Interviewer: How does a nanobody grip a site where exposed backbone, aromatic rings and charged side chains sit side by side? That is the problem posed by a DUF2442 domain-containing protein from a Chitinophagaceae bacterium.

The target is: MQIQFIRAVQFSLLIKLDGRLREFNFRKIRNSEVETFSVNVCNERGDRIFFDMKKLDSSWDFTPSNLPGWIEQNKKVIRQAVEDELPNW

The starting nanobody is: QVQLQESGGGLVQAGGSLRLSCAASGRTSSLSLMGWFRKAPGKEREFVAAIRLKGGATYYADSVKGRFAFSRDNAKNTVYLQMNSLKPEDTAVYYCVATDRKKVDPYDSNAYAYWGQGTQVTVSS

Modelled complex:
């Protein structure tokens, strides 16, 4: 029996939001039916905000709803930054 | 080819910090990924960190995430590894690595065609 070991994929991206670079940390969720990342980022007070990104067709769904406004208003930029990294795999 | 030169290693007390540098020279415009591996006595060579030179995605081993941070100079030919909150377990020879291959797994040592000579980091308790 041949066993495949899949390494956990984790990376960080510096994403410019409203003129400011923010470090987003991504971890690929294993055994997910759709491509899913667990994501975190610090707010200006150092608290970590956690959310998931799921690839649905040609878009990304962010969960939970009611994320802080500076994330909600910049989903397109966050999505594009992830999309730019995916082809390197 | 590409030549890689590490610097910044040394002896530091636990809890301390060091900043490793790696300067790339030669045909560097085609490089896609730069990173660091380390080798401690009696242990296998292990991935530490890497950065994709296009897009800037950074990858870290779980054992260093949150303590080590990658950065690079605007010149793009030099990368840095800021190592904070150092532990005796971080003691190793650190090798700068690079590749010009596309679509590579940053964690895989076989992905990297270019290796530096290594710089010793020793963390005393």
């Amino acid at each position: 029996m041949q066993i495949q070991f899949i390494r956990a994929v984790q990376f960080s991206l510096l994403i410019k939001l409203d003129g400011r670079l923010r470090e987003f940390n991504f971890r690929k969720i294993r055994n997910s039916e759709v491509e899913t990342f667990s994501v975190n980022v610090c707010n200006e007070r150092g608290d970590r905000i956690f959310f998931d990104m799921k690839k649905l067709d040609s878009s990304w769904d962010f969960t939970p709803s009611n994320l802080p406004g500076w994330i909600e208003q910049n989903k397109k930029v966050i999505r594009q930054a992830v999309e730019d990294e995916l082809p390197n795999w | 080819q590409v030549q890689l030169q590490e610097s910044g290693g040394g002896l530091v007390q636990a809890g301390g910090s060091l900043r490793l540098s790696c300067a790339a020279s030669g045909r560097t415009s085609s490089l896609s990924l730069m990173g660091w591996f380390r080798k401690a006595p009696g242990k296998e060579r292990e991935f530490v960190a890497a950065i994709r030179l296009k897009g800037g995605a950074t990858y870290y081993a779980d054992s260093v995430k949150g303590r080590f941070a990658f950065s690079r100079d605007n010149a793009k030919n030099t990368v840095y590894l800021q190592m904070n909150s150092l532990k005796p377990e971080d003691t190793a020879v650190y090798y700068c690595v690079a590749t010009d291959r596309k679509k590579v797994d940053p964690y895989d040592s076989n992905a990297y065609a270019y290796w530096g000579q290594g710089t010793q980091v020793t963390v005393s308790s």

Designer: It has to cover greasy surfaces while giving buried polar groups a partner. Every structure and binding change here comes from a prediction model, and none is measured. Numbering runs sequentially along each chain, with no antibody scheme.

At the start, the binder's CDR2 loop lies against the target strand around S12 and the helix bearing E85. Its CDR3 loop meets target R7, N88 and W89, while framework residues D62 and K65 add hydrogen bonds. Each variant is compared with the template, the best design so far.

Interviewer: Begin with substitutions T to K at position 58, K to R at 103 and Y to W at 107. T58 hydrogen-bonds to target S12, K103 rests on target N88, and Y107 touches target R7, W89 and the Q10 backbone. Does the binder become less sticky?

Designer: No, it is predicted to become far stickier, and this is the new template. R103 hydrogen-bonds to the backbones of target M1 and W89, bridging the chain's ends, as arginine's broad, donor-rich tip can. K58 keeps the backbone pairing, W107 retains only target R7, and binder D105 gains target F5 and I6. No single substitution can take the credit.

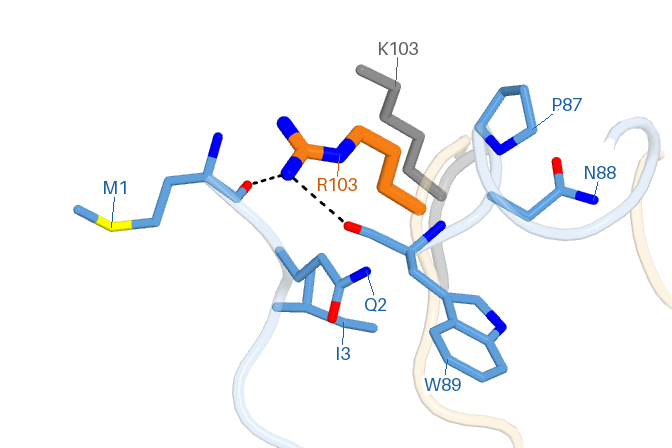
K to R at position 103 near target M1, I3, N88 and W89, with the old side chain gray, the new one orange and target residues blue. Dashes in these pictures mark polar contacts in a single prediction; a bond that most other predictions lack is treated as absent in the text.

Interviewer: Any binding penalty from G to K at position 56 with P to K at 106? G56 grazes target S12 and L13, and P106 grazes target F5.

Designer: Yes, a predicted penalty, so the template stays. K56 pairs its backbone with target L14, and K106 reaches target N88 and W89. But binder R52 loses its salt bridge to target E85, which may outweigh the gains.

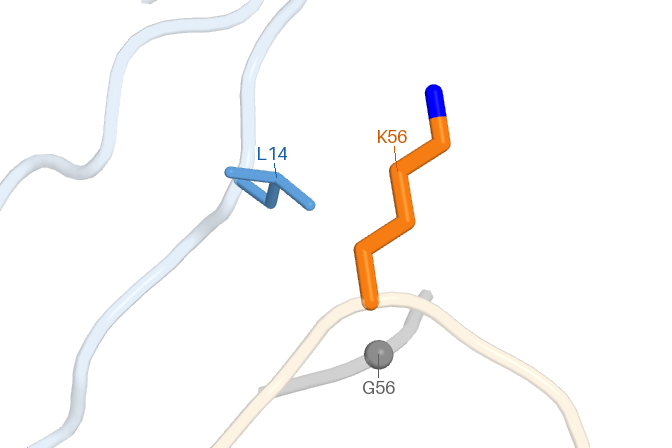
G to K at position 56, beside target L14.

Interviewer: D108 lies against target I6. I claim that D to G at position 108 leaves binding about equal. True or false?

Designer: False; the variant is predicted to bind better and becomes the template. G108 only brushes target I6, but binder P106 and W107 settle onto target F5, and W107 onto V9. Removing a charge beside a greasy patch, or freeing the backbone, may let the loop sit closer.

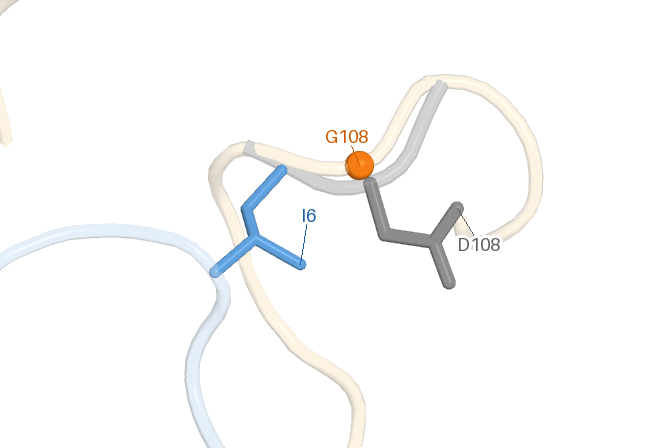
D to G at position 108, beside target I6.

Interviewer: Would G to R at position 55 with D to F at 105 make binding worse or better? G55 skims target L13, while D105 touches target F5 and hydrogen-bonds to the I6 backbone.

Designer: Far worse, in the prediction, with no reliable placement of the binder. Phenylalanine cannot supply aspartate's side-chain hydrogen bond, though either substitution could be responsible.

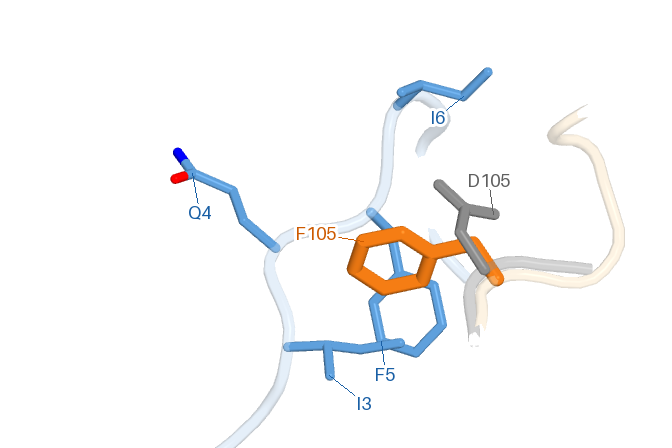
D to F at position 105, overlaid on the earlier pose near target I3, F5 and I6.

Interviewer: R103 links the backbones of target M1 and W89 and touches N88. With R to F at position 103, is the binder less sticky?

Designer: Yes, far less sticky, the model predicts. The binder takes a different pose, with F103 against target I49, F50, P64, L67 and P68. The ring has no hydrogen-bond donors, which probably makes it a poor fit at the original site.

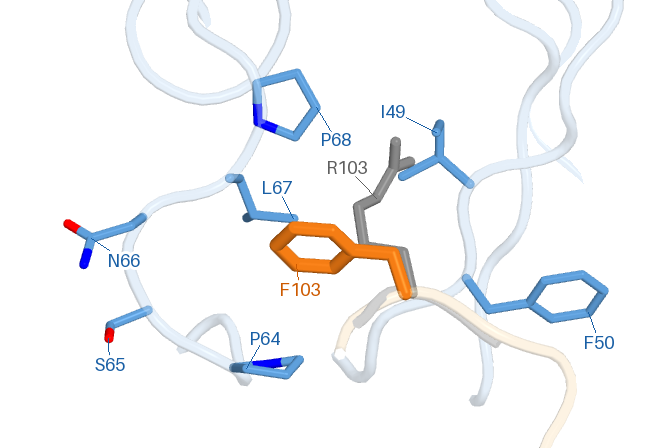
R to F at position 103 near target I49, F50, P64, L67 and P68, with the old binder overlaid on the new pose.

Interviewer: Y59 rests on target F11 and hydrogen-bonds to E85 and W89, and P106 rests on target F5. Any penalty from Y to L at position 59 with P to Y at 106?

Designer: Yes, a large predicted penalty, and the pose is uncertain. Leucine lacks tyrosine's hydroxyl, and losing proline may loosen CDR3.

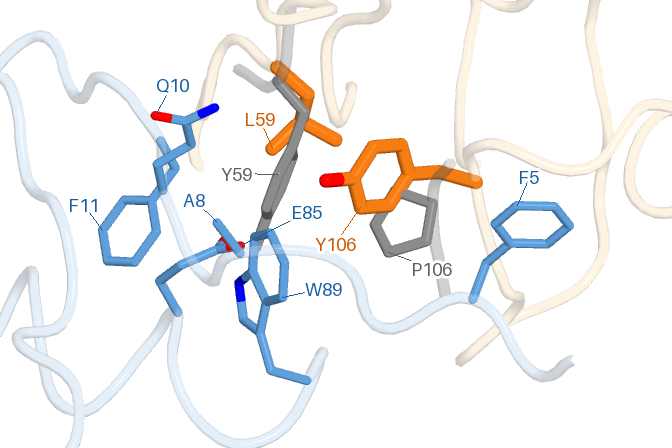
Y to L at position 59 and P to Y at 106, near target F5, F11, E85 and W89.

Interviewer: Take Y to I at position 59 with D to T at 105, changing the partners of target E85 and I6 respectively. True or false: binding stays about equal?

Designer: False; predicted binding is far worse, with no trustworthy pose. Isoleucine offers no polar tip and threonine no charge, and either loss might matter.

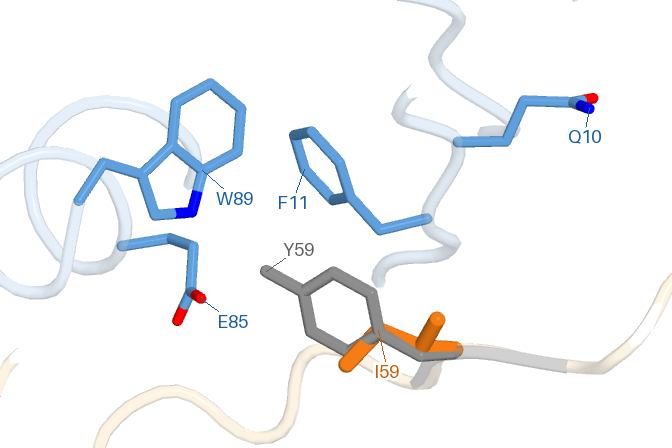
Y to I at position 59, overlaid on the earlier pose near target F11, E85 and W89.

Interviewer: K58 pairs backbones with target S12, and W107 covers target F5, I6, R7 and V9. Would K to Q at position 58 with W to Y at 107 be worse or better?

Designer: Better, by prediction, and both enter the template. Q58 keeps the backbone pairing. The restored Y107 covers the same patch and adds hydrogen bonds to the backbones of target A8 and Q10. Those bonds plausibly help, though the substitutions are not separated.

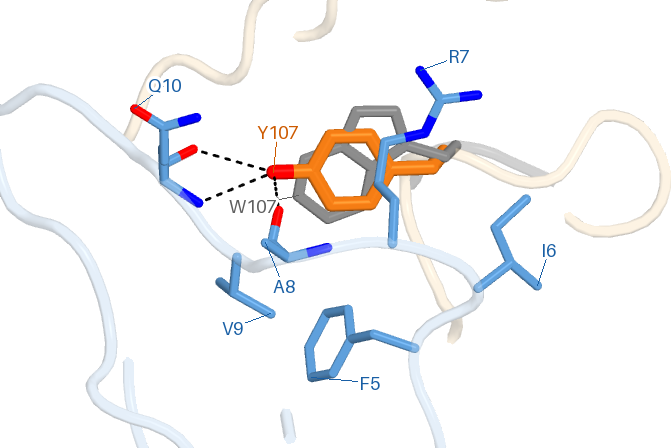
W to Y at position 107, along target F5 through Q10.

Interviewer: A57 sits against target E85, and G108 brushes target I6. Does A to T at position 57 with G to N at 108 reduce stickiness?

Designer: Yes, the expected drop is large, and the model finds no convincing placement. Both small residues grow, so crowding is possible.

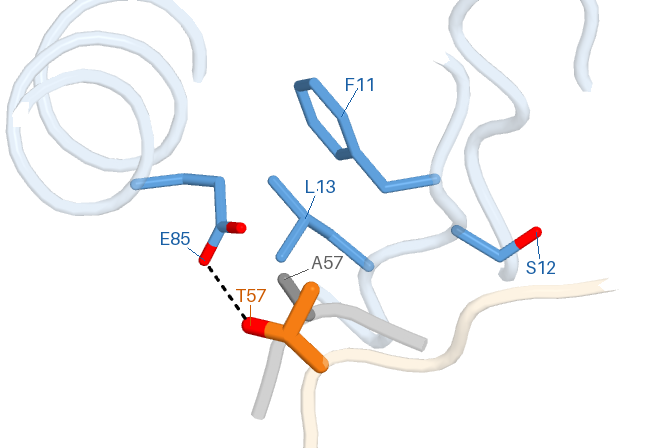
A to T at position 57, near target F11, L13 and E85.

Interviewer: Any penalty from Y to F at position 107 with G to K at 108? Y107 spans target F5 through Q10, and G108 lies by target I6.

Designer: Yes, a heavy computed penalty. F107 keeps only target R7, and K108 leans on target I6. The missing hydroxyl may unseat the ring, or lysine may push the loop away.

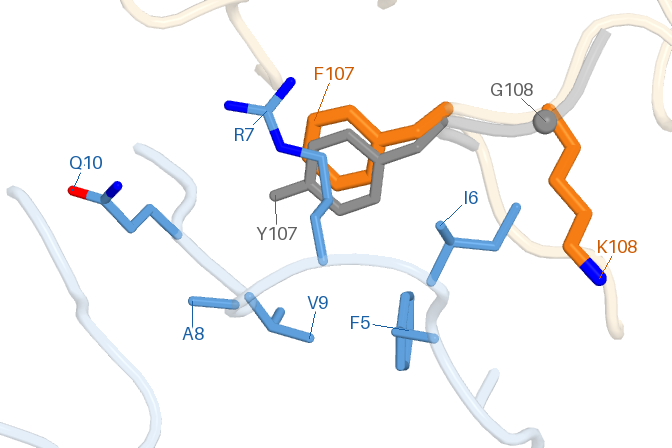
Y to F at position 107 and G to K at 108, along target F5 through Q10.

Interviewer: R103 joins the target's ends and P106 touches target F5. I claim R to V at position 103 with P to W at 106 binds about equally. True?

Designer: False; it is modelled as far worse, without a dependable pose. Valine lacks arginine's reach and donors, and tryptophan may be too bulky for proline's place.

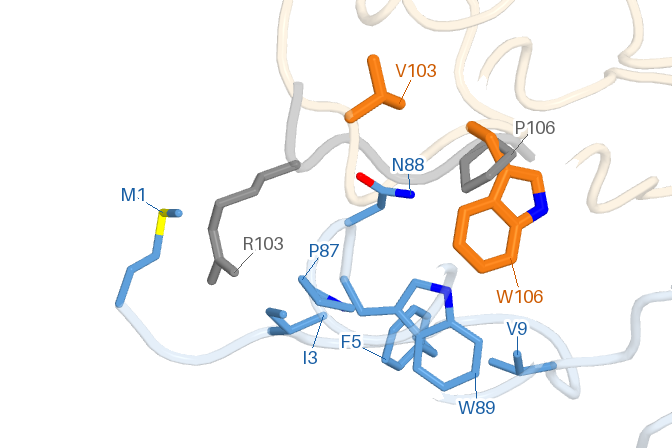
R to V at position 103 and P to W at 106, near target M1, F5, N88 and W89.

Interviewer: Would G to Q at position 56 with Y to L at 107 hurt or help? G56 skims target S12 and L13, and Y107 bonds to the target A8 and Q10 backbones.

Designer: It is predicted to hurt greatly. Q56 pairs with the target L14 backbone, as lysine did. L107 touches target R7 and A8 without hydrogen bonds, and binder D105 and R103 lose target F5 and M1 respectively. A loosened CDR3 may be the cost.

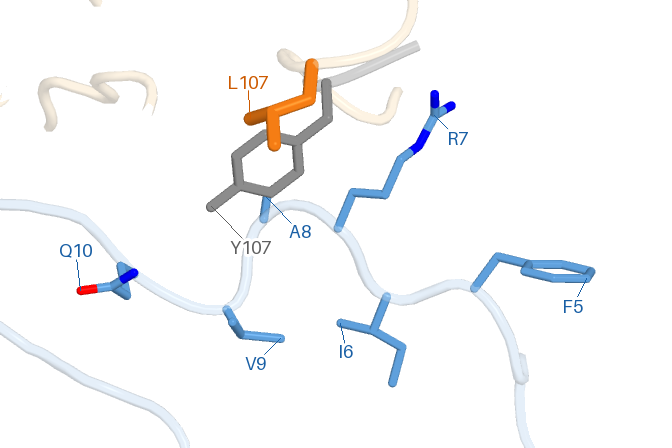
Y to L at position 107, along target F5 through Q10.

Interviewer: Consider D to N at position 105, Y to A at 107 and A to S at 111. D105 and Y107 both hold the target loop around I6, while A111 has no steady contact. Less sticky?

Designer: Yes, predicted to be much less sticky, with the placement unresolved. Losing the ring and the charge together may leave too little to hold that loop.

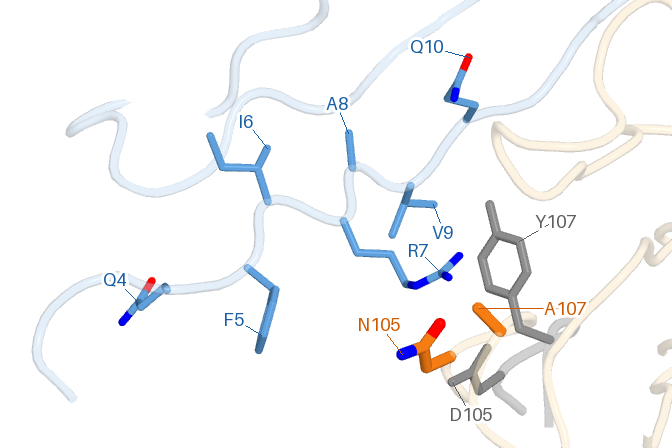
Y to A at position 107 and D to N at 105, along target Q4 through Q10.

Interviewer: Any penalty from Y to L at position 59 with D to Y at 105? Y59 holds target F11, E85 and W89, and D105 holds target F5 and I6.

Designer: Yes, a large one is predicted. L59 touches only target W89, Y105 moves to target R7, and binder R103 loses its backbone bonds. Greasy contacts apparently fail to replace the polar network.

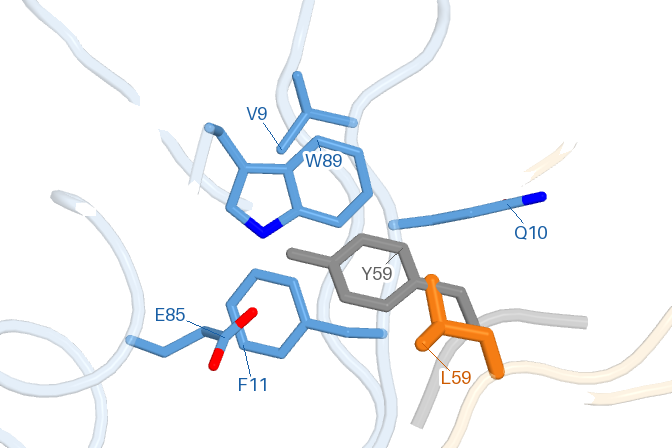
Y to L at position 59, near target F11, E85 and W89.

Interviewer: A57 nestles against target E85. True or false: A to L at position 57, alone, leaves binding about equal?

Designer: False; computed binding is far worse, and no pose is credible. Together with the threonine variant, this suggests there is room for little more than a methyl group.

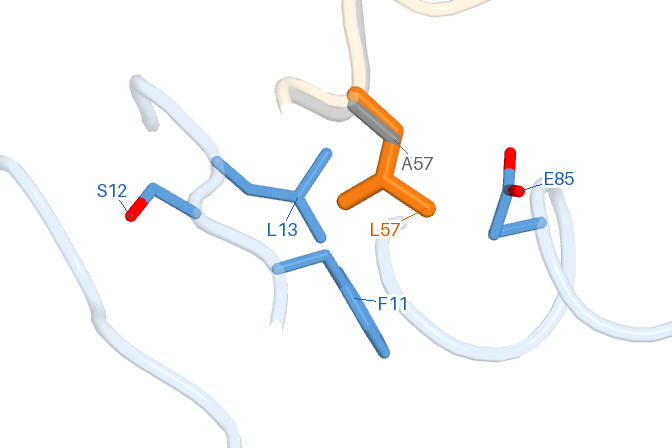
A to L at position 57, overlaid on the earlier pose near target F11, L13 and E85.

Interviewer: Try R to Q at position 52, R to H at 103 and Y to F at 107. R52 forms a salt bridge with target E85, while R103 and Y107 bond to target backbone. Worse or better?

Designer: Far worse in the model, which cannot place the binder with confidence. Each substitution removes or shortens a polar group, so the blame cannot be divided.

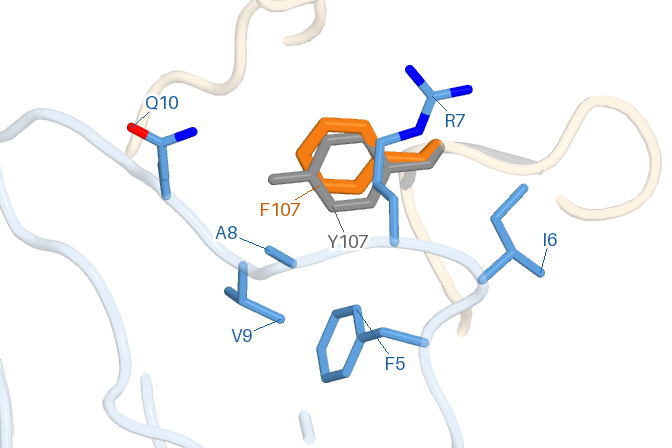
Y to F at position 107, overlaid on the earlier pose along target F5 through Q10.

Interviewer: R52 contacts target E85 and N88, and D105 target F5 and I6. Is the binder less sticky with R to I at position 52 and D to M at 105?

Designer: Yes, far less by prediction, and the pose is in doubt. Both charged residues turn greasy, presumably leaving their polar partners unsatisfied.

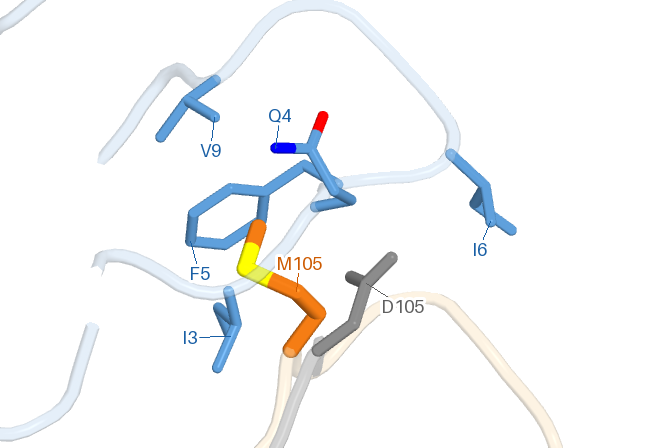
D to M at position 105, overlaid on the earlier pose near target I3, F5 and I6.

Interviewer: Any penalty from D to V at position 105 alone, where aspartate touches target F5 and bonds to the I6 backbone?

Designer: Yes, a large predicted penalty. V105 shifts to target W89, binder P106 leaves target F5, and binder R103 loses target M1 and N88. Aspartate seems to hold CDR3 in register, consistent with every other replacement tried here.

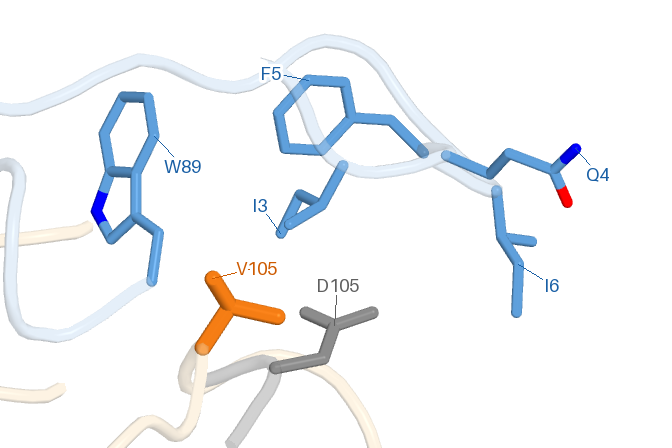
D to V at position 105, near target F5, I6 and W89.

Interviewer: Which design comes out best?

Designer: The template carrying T to Q at position 58, K to R at 103 and D to G at 108, with Y107 restored. It has a confidently modelled interface and is predicted to bind far better than the start.

Its sequence is: QVQLQESGGGLVQAGGSLRLSCAASGRTSSLSLMGWFRKAPGKEREFVAAIRLKGGAQYYADSVKGRFAFSRDNAKNTVYLQMNSLKPEDTAVYYCVATDRKRVDPYGSNAYAYWGQGTQVTVSS

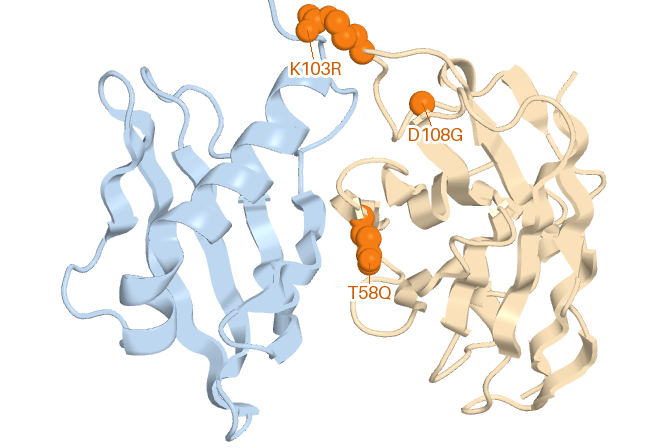
The final complex, with the target pale blue, the binder pale orange and side chains that differ from the start as orange spheres.

Interviewer: What does this target want from a binder?

Designer: The predictions favor polar groups that reach its exposed backbone. In CDR3, that means a long donor, R103, for target M1 and W89, a short acid, D105, at target I6, and a hydroxyl-bearing ring, Y107, along target F5 through Q10. Compact P106 and G108 complete the fit.

In CDR2, they favor positively charged R52 and aromatic, polar Y59 around target E85, a small A57, and backbone pairing from position 58 to target S12. Framework D62 and K65 add polar contacts, though neither is varied.

Evidence is clearest at binder positions 57, 103, 105 and 108, where substitutions appear alone. The predictions argue against bulk at 57, acid at 108, and greasy replacements for the polar anchors.